Engineer: The target is a bacterial cupin domain-containing protein: MTSAYMQYPTGLDFCPLLEGLERDHCQCPHWGYVIEGSIRVNYEDGTEEVVGAGEIYYWPSGHTVFVEEAVKMVEFSPHDQMSQVLAHVVGKL

The starting design is a 77-residue minibinder: SRIEEKLQLLADIIDKQFDSKGSLYKQVKVLLKIIEQEPDPENYIIMYVISEDEDEDEDDKNPTKYVFNFEKILKKN

Backbone model:
């Protein structure tokens, strides 16, 4: 498992950062907790969900995210899948 | 703390689901220290990443830190 702590600014859109991955979405599942702020997740079927401060989330494969309000969050992910997604995202930043 | 309780709950759920041996509790302790000390600069992407394989050091963990200026990323687009 990979553990991460993230601080993301308001307006960060992962759609362009995930471009080139399978179906242009993150296929790595995430379990997490939002400490502050809010983040919107969008799924391949067009549904969406907003996760706010104090909330635990599970994001299955096939998602993108948009930061609605600057977030502080902790996230757990399978090591091998996360390594691939992280390398891809960092390469685009 | 409330954050610690939530993170340990998640760690326990994940450890059971993946049949791991409680390795995530150490990672939670490391993240809690980072959360307490990390400055909150405006318009930066900050990530601290801990892999299971990196917890072997006696001096404790070395999370990989990534920092990007979001204003510069916006100007690229």
């Amino acid at each position: 498992m990979t553990s991460a702590y993230m601080q993301y600014p308001t307006g960060l859109d992962f759609c362009p950062l995930l471009e080139g991955l399978e179906r242009d979405h993150c296929q790595c599942p995430h379990w997490g907790y939002v400490i502050e702020g809010s983040i919107r997740v969008n799924y391949e079927d067009g549904t969406e969900e907003v996760v706010g401060a104090g909330e635990i989330y599970y994001w299955p494969s096939g998602h993108t995210v948009f930061v609605e309000e600057a977030v502080k969050m902790v996230e757990f992910s399978p090591h091998d899948q996360m390594s691939q997604v992280l390398a891809h995202v960092v390469g685009k930043l | 703390s409330r954050i610690e309780e939530k993170l340990q709950l998640l760690a326990d759920i994940i450890d059971k689901q993946f049949d791991s041996k409680g390795s995530l509790y150490k990672q939670v302790k490391v993240l809690l220290k980072i959360i307490e000390q990390e400055p909150d600069p405006e318009n930066y992407i900050i990530m601290y990443v801990i892999s299971e394989d990196e917890d072997e050091d006696e001096d404790d963990k070395n999370p990989t830190k990534y920092v990007f200026n979001f204003e510069k990323i916006l100007k690229k687009n």

Where do they meet?

Analyst: The binder's first strand pairs with target Ser3, Tyr5 and Gln7. Its first two helices cover a patch including target Trp31, Tyr33 and Phe76, while its strands and third helix reach target Leu86, Val90 and Leu93. All structures and binding effects here are computed predictions, not measurements.

Engineer: What does the swap I73L do in the third helix?

Analyst: Predicted binding is essentially unchanged. Leucine rests against target Leu93 just as its isomer does, and the starting sequence remains the working design.

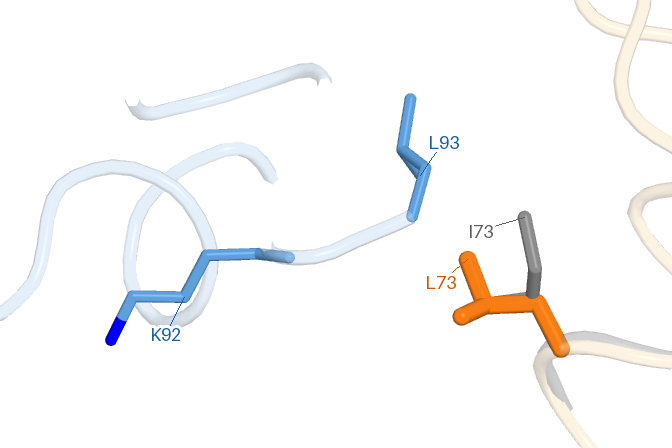
I73L is shown with the old side chain gray, the new one orange, and target Lys92 and Leu93 blue. In every panel, a dashed line is a polar contact in that particular model; the text counts only contacts that most of the models share.

Engineer: And E52Y, ending the first strand?

Analyst: The predicted effect is neutral. Glutamate's packing and hydrogen bond with target Met1 give way to a backbone hydrogen bond to target His79, while binder Ser51 gains one to target Thr2.

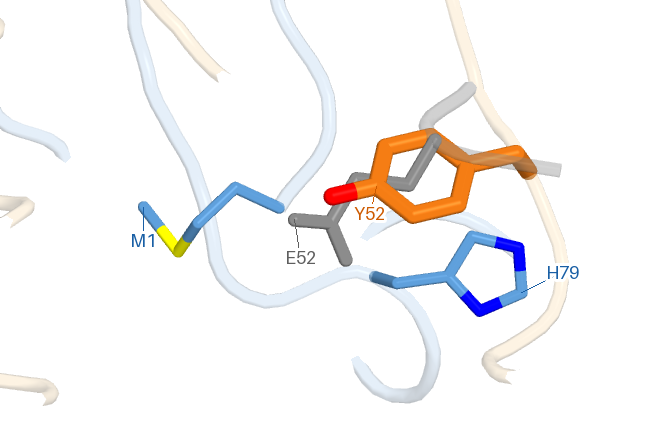
E52Y is shown with target Met1 and His79.

Engineer: What about L10F/Q27A, in the first and second helices?

Analyst: It makes little predicted difference. The larger Phe10 adds target Trp31 and Tyr33 to leucine's contacts, while Ala27 loses the hydrogen bond to target Ser3. A gain may offset a loss.

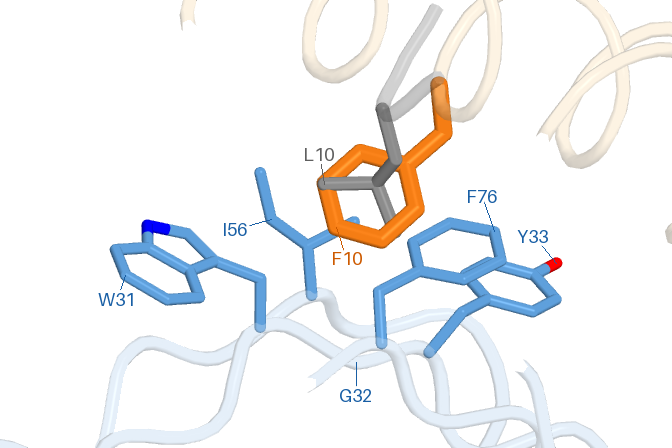
L10F appears among target Trp31, Gly32, Tyr33, Ile56 and Phe76.

Engineer: How does Q27E/N43S fare?

Analyst: The predicted effect is negative. Glu27 touches target Ser3 without hydrogen bonding, and binder loop residue 43 loses a marginal contact with target Pro9. Binder Val28 and Leu31 also lose target Phe76 and Ser3 respectively, suggesting a less well seated second helix.

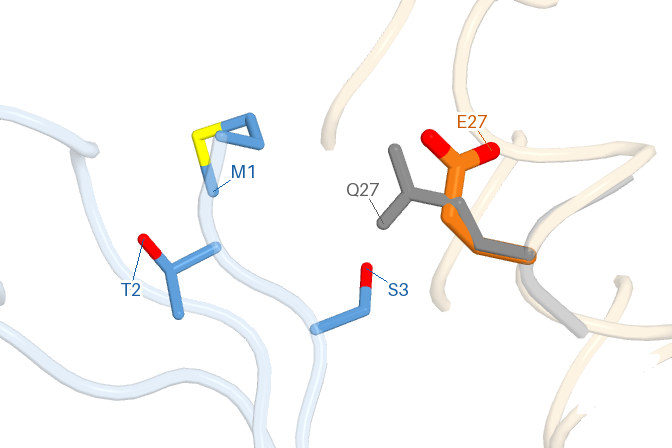
Q27E is shown with target Met1, Thr2 and Ser3.

Engineer: And Q27L/D53Q?

Analyst: This pair is predicted to impair binding. Leucine's side chain cannot hydrogen bond to target Ser3, and binder loop residue 53 stops grazing target His79. Binder Val28 again leaves target Phe76, and Leu31 leaves target Ser3 and Ala4.

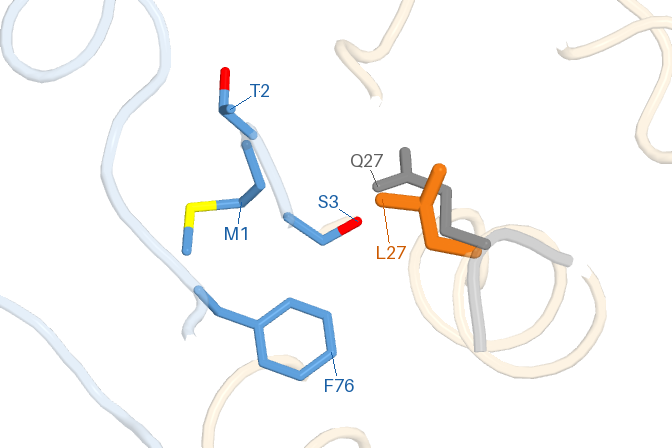
Q27L appears with target Met1, Thr2, Ser3 and Phe76.

Engineer: What follows from L31A/Y66L, in the second helix and second strand?

Analyst: Binding is predicted to suffer. Ala31 gives up target Ser3 and Ala4, while Leu66 keeps target Leu86 but loses Val90. Both side chains shrink, so lost packing is a plausible cause, though their shares cannot be separated.

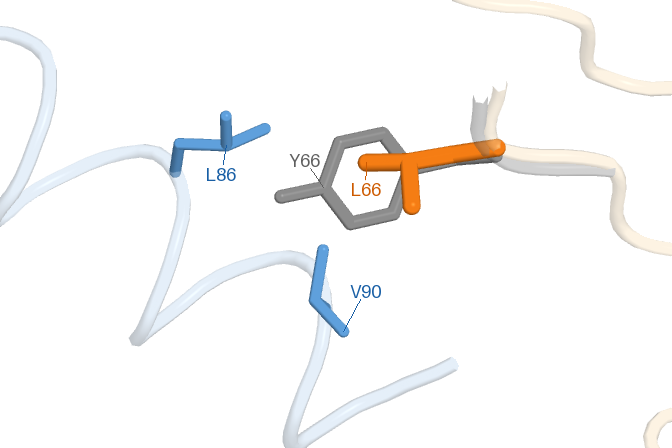
Y66L is shown with target Leu86 and Val90.

Engineer: And the loop swaps P41F/D53T?

Analyst: The prediction hardly moves. Phe41 hydrogen bonds through its backbone to target Gln7, which proline only brushes, and Thr53 makes no lasting contact. Binder Glu38 and Asp40 lose some packing.

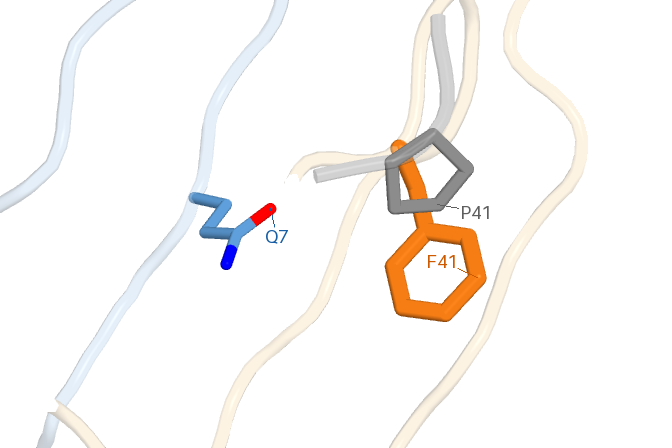
P41F appears beside target Gln7.

Engineer: What does Q27Y/F68M do?

Analyst: Its predicted effect is negative. Tyr27 loses the hydrogen bond to target Ser3, and Met68, on the second strand, keeps target Leu93 but loses Val90. Binder Val28 and Leu31 shed contacts as in the glutamate and leucine rounds, which casts suspicion on position 27 without isolating it.

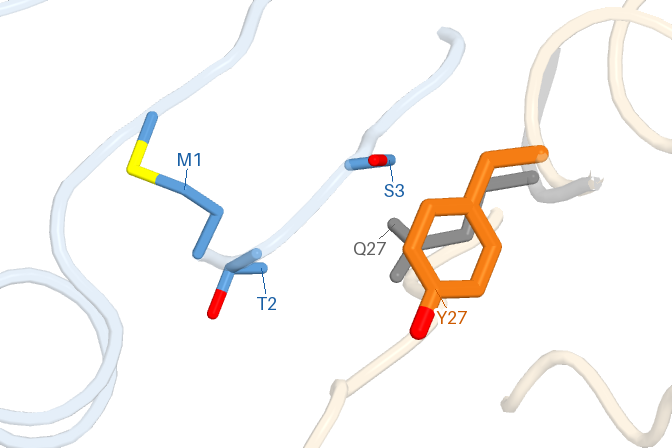
Q27Y is shown with target Met1, Thr2 and Ser3.

Engineer: How about I14L/S20T, in the first helix and the following loop?

Analyst: It is predicted to improve binding and becomes the working design. Leu14 keeps target Trp31 and Phe76 but releases Met1, which Thr20 now grazes where serine has no stable contact. Leucine's shape may suit the aromatic patch, and it generally favors helices, but these small contact changes don't clearly explain the gain or assign it to either swap.

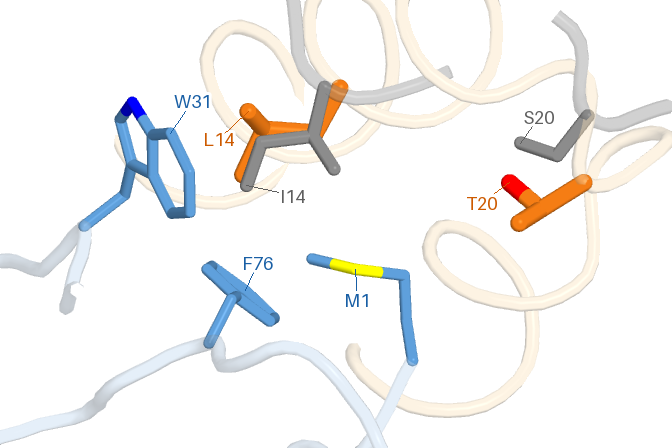
I14L/S20T appears with target Met1, Trp31 and Phe76.

Engineer: And I3V/K6E, early in the first helix?

Analyst: Predicted binding stays level with the new working design. Val3 retains target Tyr33 and Ile35, and Glu6 lies against target Tyr33 as lysine does, suggesting that charge matters little there.

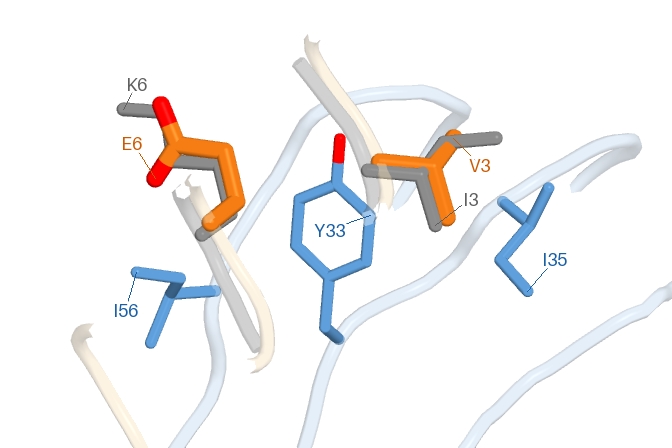
I3V/K6E is shown with target Tyr33, Ile35 and Ile56.

Engineer: What happens with Y48M/I50Y, on the first strand?

Analyst: The pair is predicted to impair binding. Strand pairing survives, Met48 still meets target Tyr5, and Tyr50 adds contacts with target Thr2 and Ser3. However, binder Ile35, Glu38 and Pro39 lose their contacts with target Ile35, Tyr5 and Gln7 respectively. Removing one ring or adding the other may unsettle that neighboring stretch.

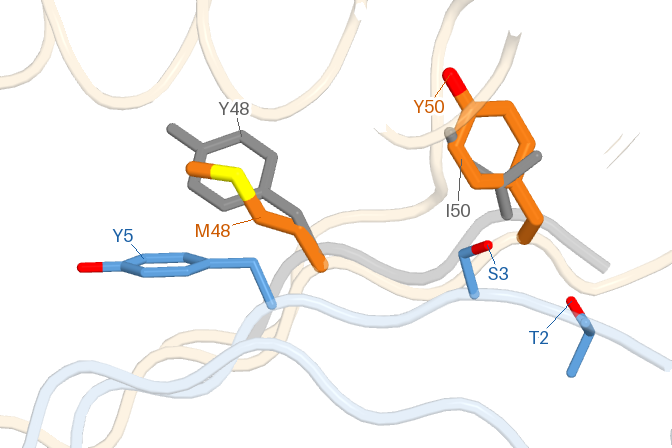
Y48M/I50Y appears with target Thr2, Ser3 and Tyr5.

Engineer: And K6V alone?

Analyst: The predicted effect is negligible. Valine keeps target Tyr33 and adds Ile56, but binder Ile3 loses its own contact with that tyrosine, perhaps an even trade.

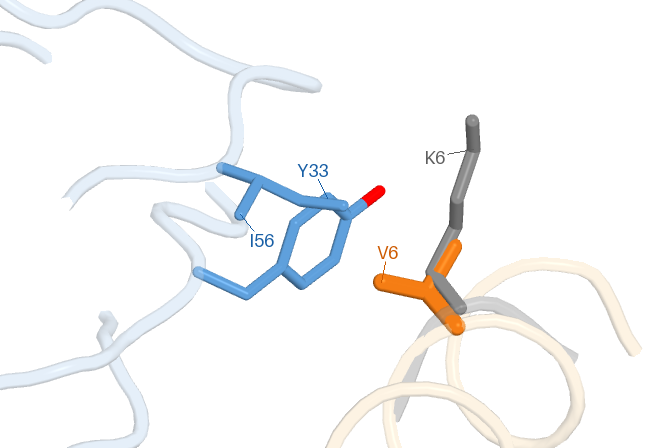
K6V is shown with target Tyr33 and Ile56.

Engineer: How does Q27N/Y48W turn out?

Analyst: The predicted effect is positive, and both swaps join the working design. Asn27 preserves the hydrogen bond to target Ser3 with a shorter amide side chain. Trp48 keeps the backbone pairing and packing with target Tyr5, possibly covering it better with its broader ring. The contact partners are unchanged, and neither swap can take sole credit.

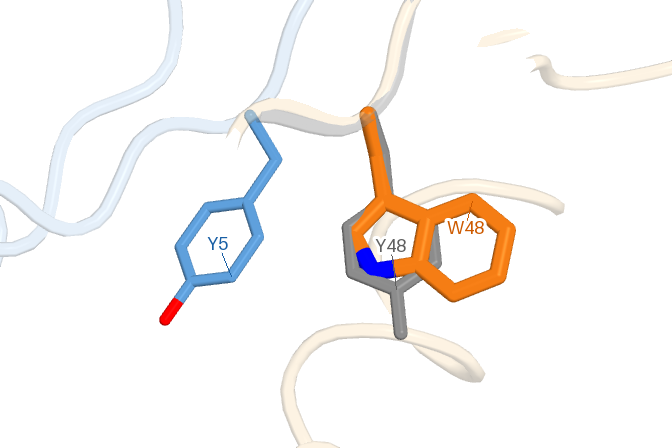
Y48W appears beside target Tyr5.

Engineer: What about I73Y, back in the third helix?

Analyst: This swap is predicted to improve binding and is carried forward. In the working design, Ile73 no longer has a stable target contact, whereas tyrosine reaches target Leu17 and Leu93. Its long aromatic side chain probably spans a gap that isoleucine, or the earlier leucine, cannot.

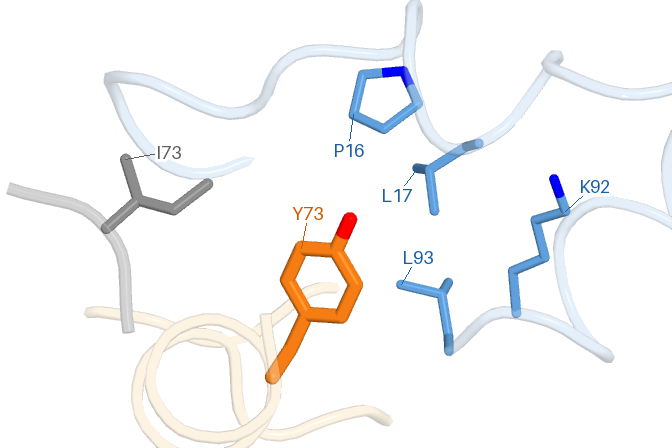
I73Y is shown with target Pro16, Leu17, Lys92 and Leu93, the old binder overlaid on the new pose.

Engineer: And the loop swap P41D?

Analyst: No real change is predicted. Aspartate only skims target Gln7, like proline. Binder Glu42 gains a hydrogen bond to target Thr10, while binder Phe70 loses target Gly11.

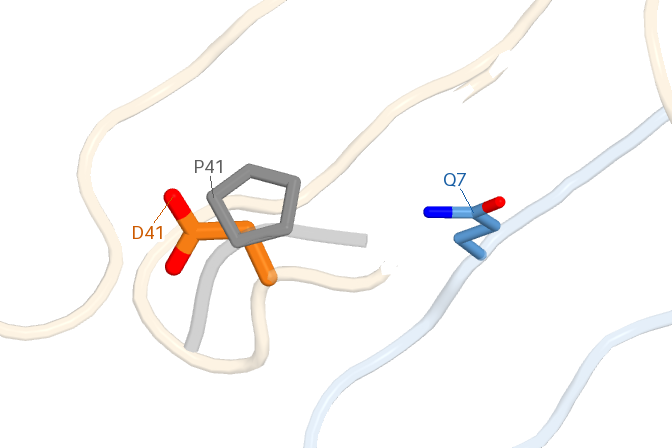
P41D appears beside target Gln7.

Engineer: What does L7I do in the first helix?

Analyst: It is predicted to be neutral. Isoleucine keeps target Tyr33 and Val74 and adds target Ile35, while binder Ile3 slips off target Tyr33.

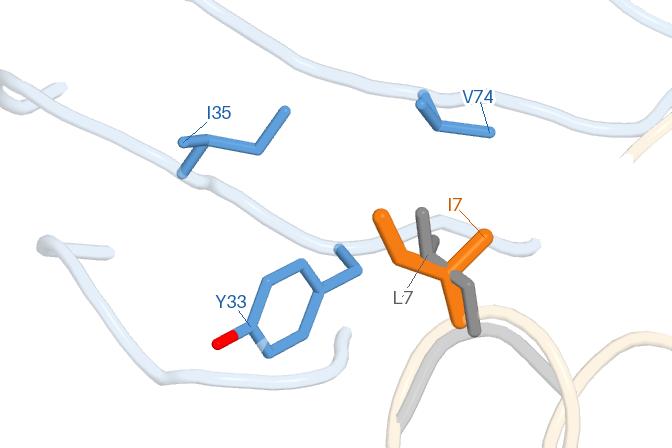
L7I is shown with target Tyr33, Ile35 and Val74.

Engineer: And E42K/V49I?

Analyst: Predicted binding holds steady. Binder loop residue 42 has no persistent target contact with either charge, and Ile49, on the first strand, meets target Leu86 as valine does.

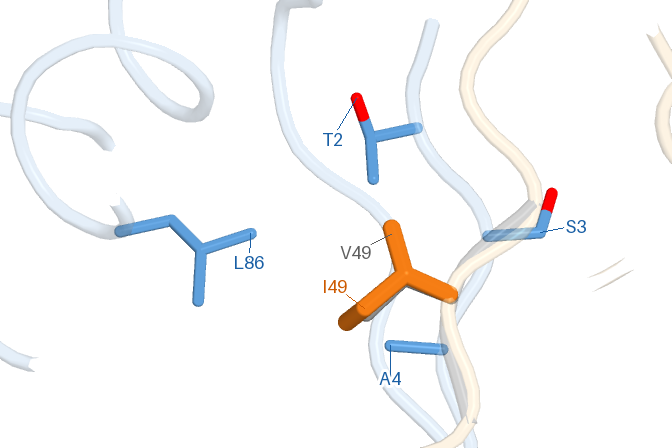
V49I appears with target Thr2, Ser3, Ala4 and Leu86.

Engineer: How about E5R/I50V?

Analyst: The predicted effect is again neutral. Position 5 of the binder stays off the interface, and Val50 preserves backbone pairing with target Ser3. Nearby, binder Glu52 gains target His79 as binder Ser51 and Asp53 lose it.

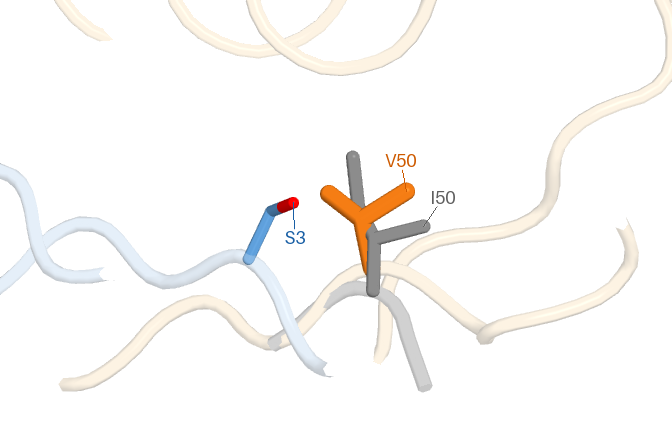
I50V is shown with target Ser3.

Engineer: Which design comes out best overall?

Analyst: The one carrying I14L/S20T/Q27N/Y48W/I73Y, which has a confidently modelled interface and is predicted to bind far better than the start: SRIEEKLQLLADILDKQFDTKGSLYKNVKVLLKIIEQEPDPENYIIMWVISEDEDEDEDDKNPTKYVFNFEKYLKKN

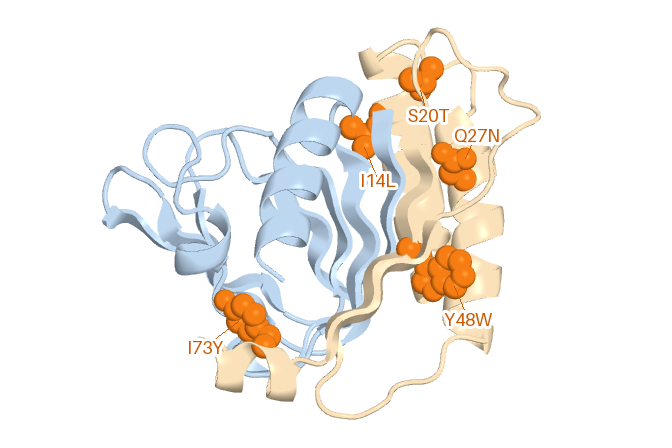
The final complex shows the target in pale blue and the binder in pale orange, with side chains that differ from the start as orange spheres.

Engineer: So what does this target want from a binder?

Analyst: The predictions favor a paired strand flanked by hydrophobic packing. Binder residues 46, 48, 50 and 52 pair through their backbones with target Gln7, Tyr5, Ser3 and Met1. On one flank, binder Leu7, Leu10, Leu14, Phe18 and Val28 cover the aromatic patch of target Trp31, Tyr33 and Phe76. On the other, binder Ile45, Met47, Tyr66 and Phe68 cover target Leu86, Val90 and Leu93.

The clearest single preference is tyrosine at binder position 73, reaching target Leu17. Leu14 with Thr20 is favored as a pair, as is a short amide at 27 with tryptophan at 48. Binder positions 3, 5, 6, 41 and 42 appear tolerant, as do 7, 49 and 50 for similar aliphatic residues.

The predictions argue against glutamate, leucine or tyrosine at 27, although the neutral alanine round suggests that losing the hydrogen bond is not the whole reason. They also disfavor trimming Leu31, removing the rings at 48, 66 or 68, and placing tyrosine at 50, though each of these cautions rests on paired swaps.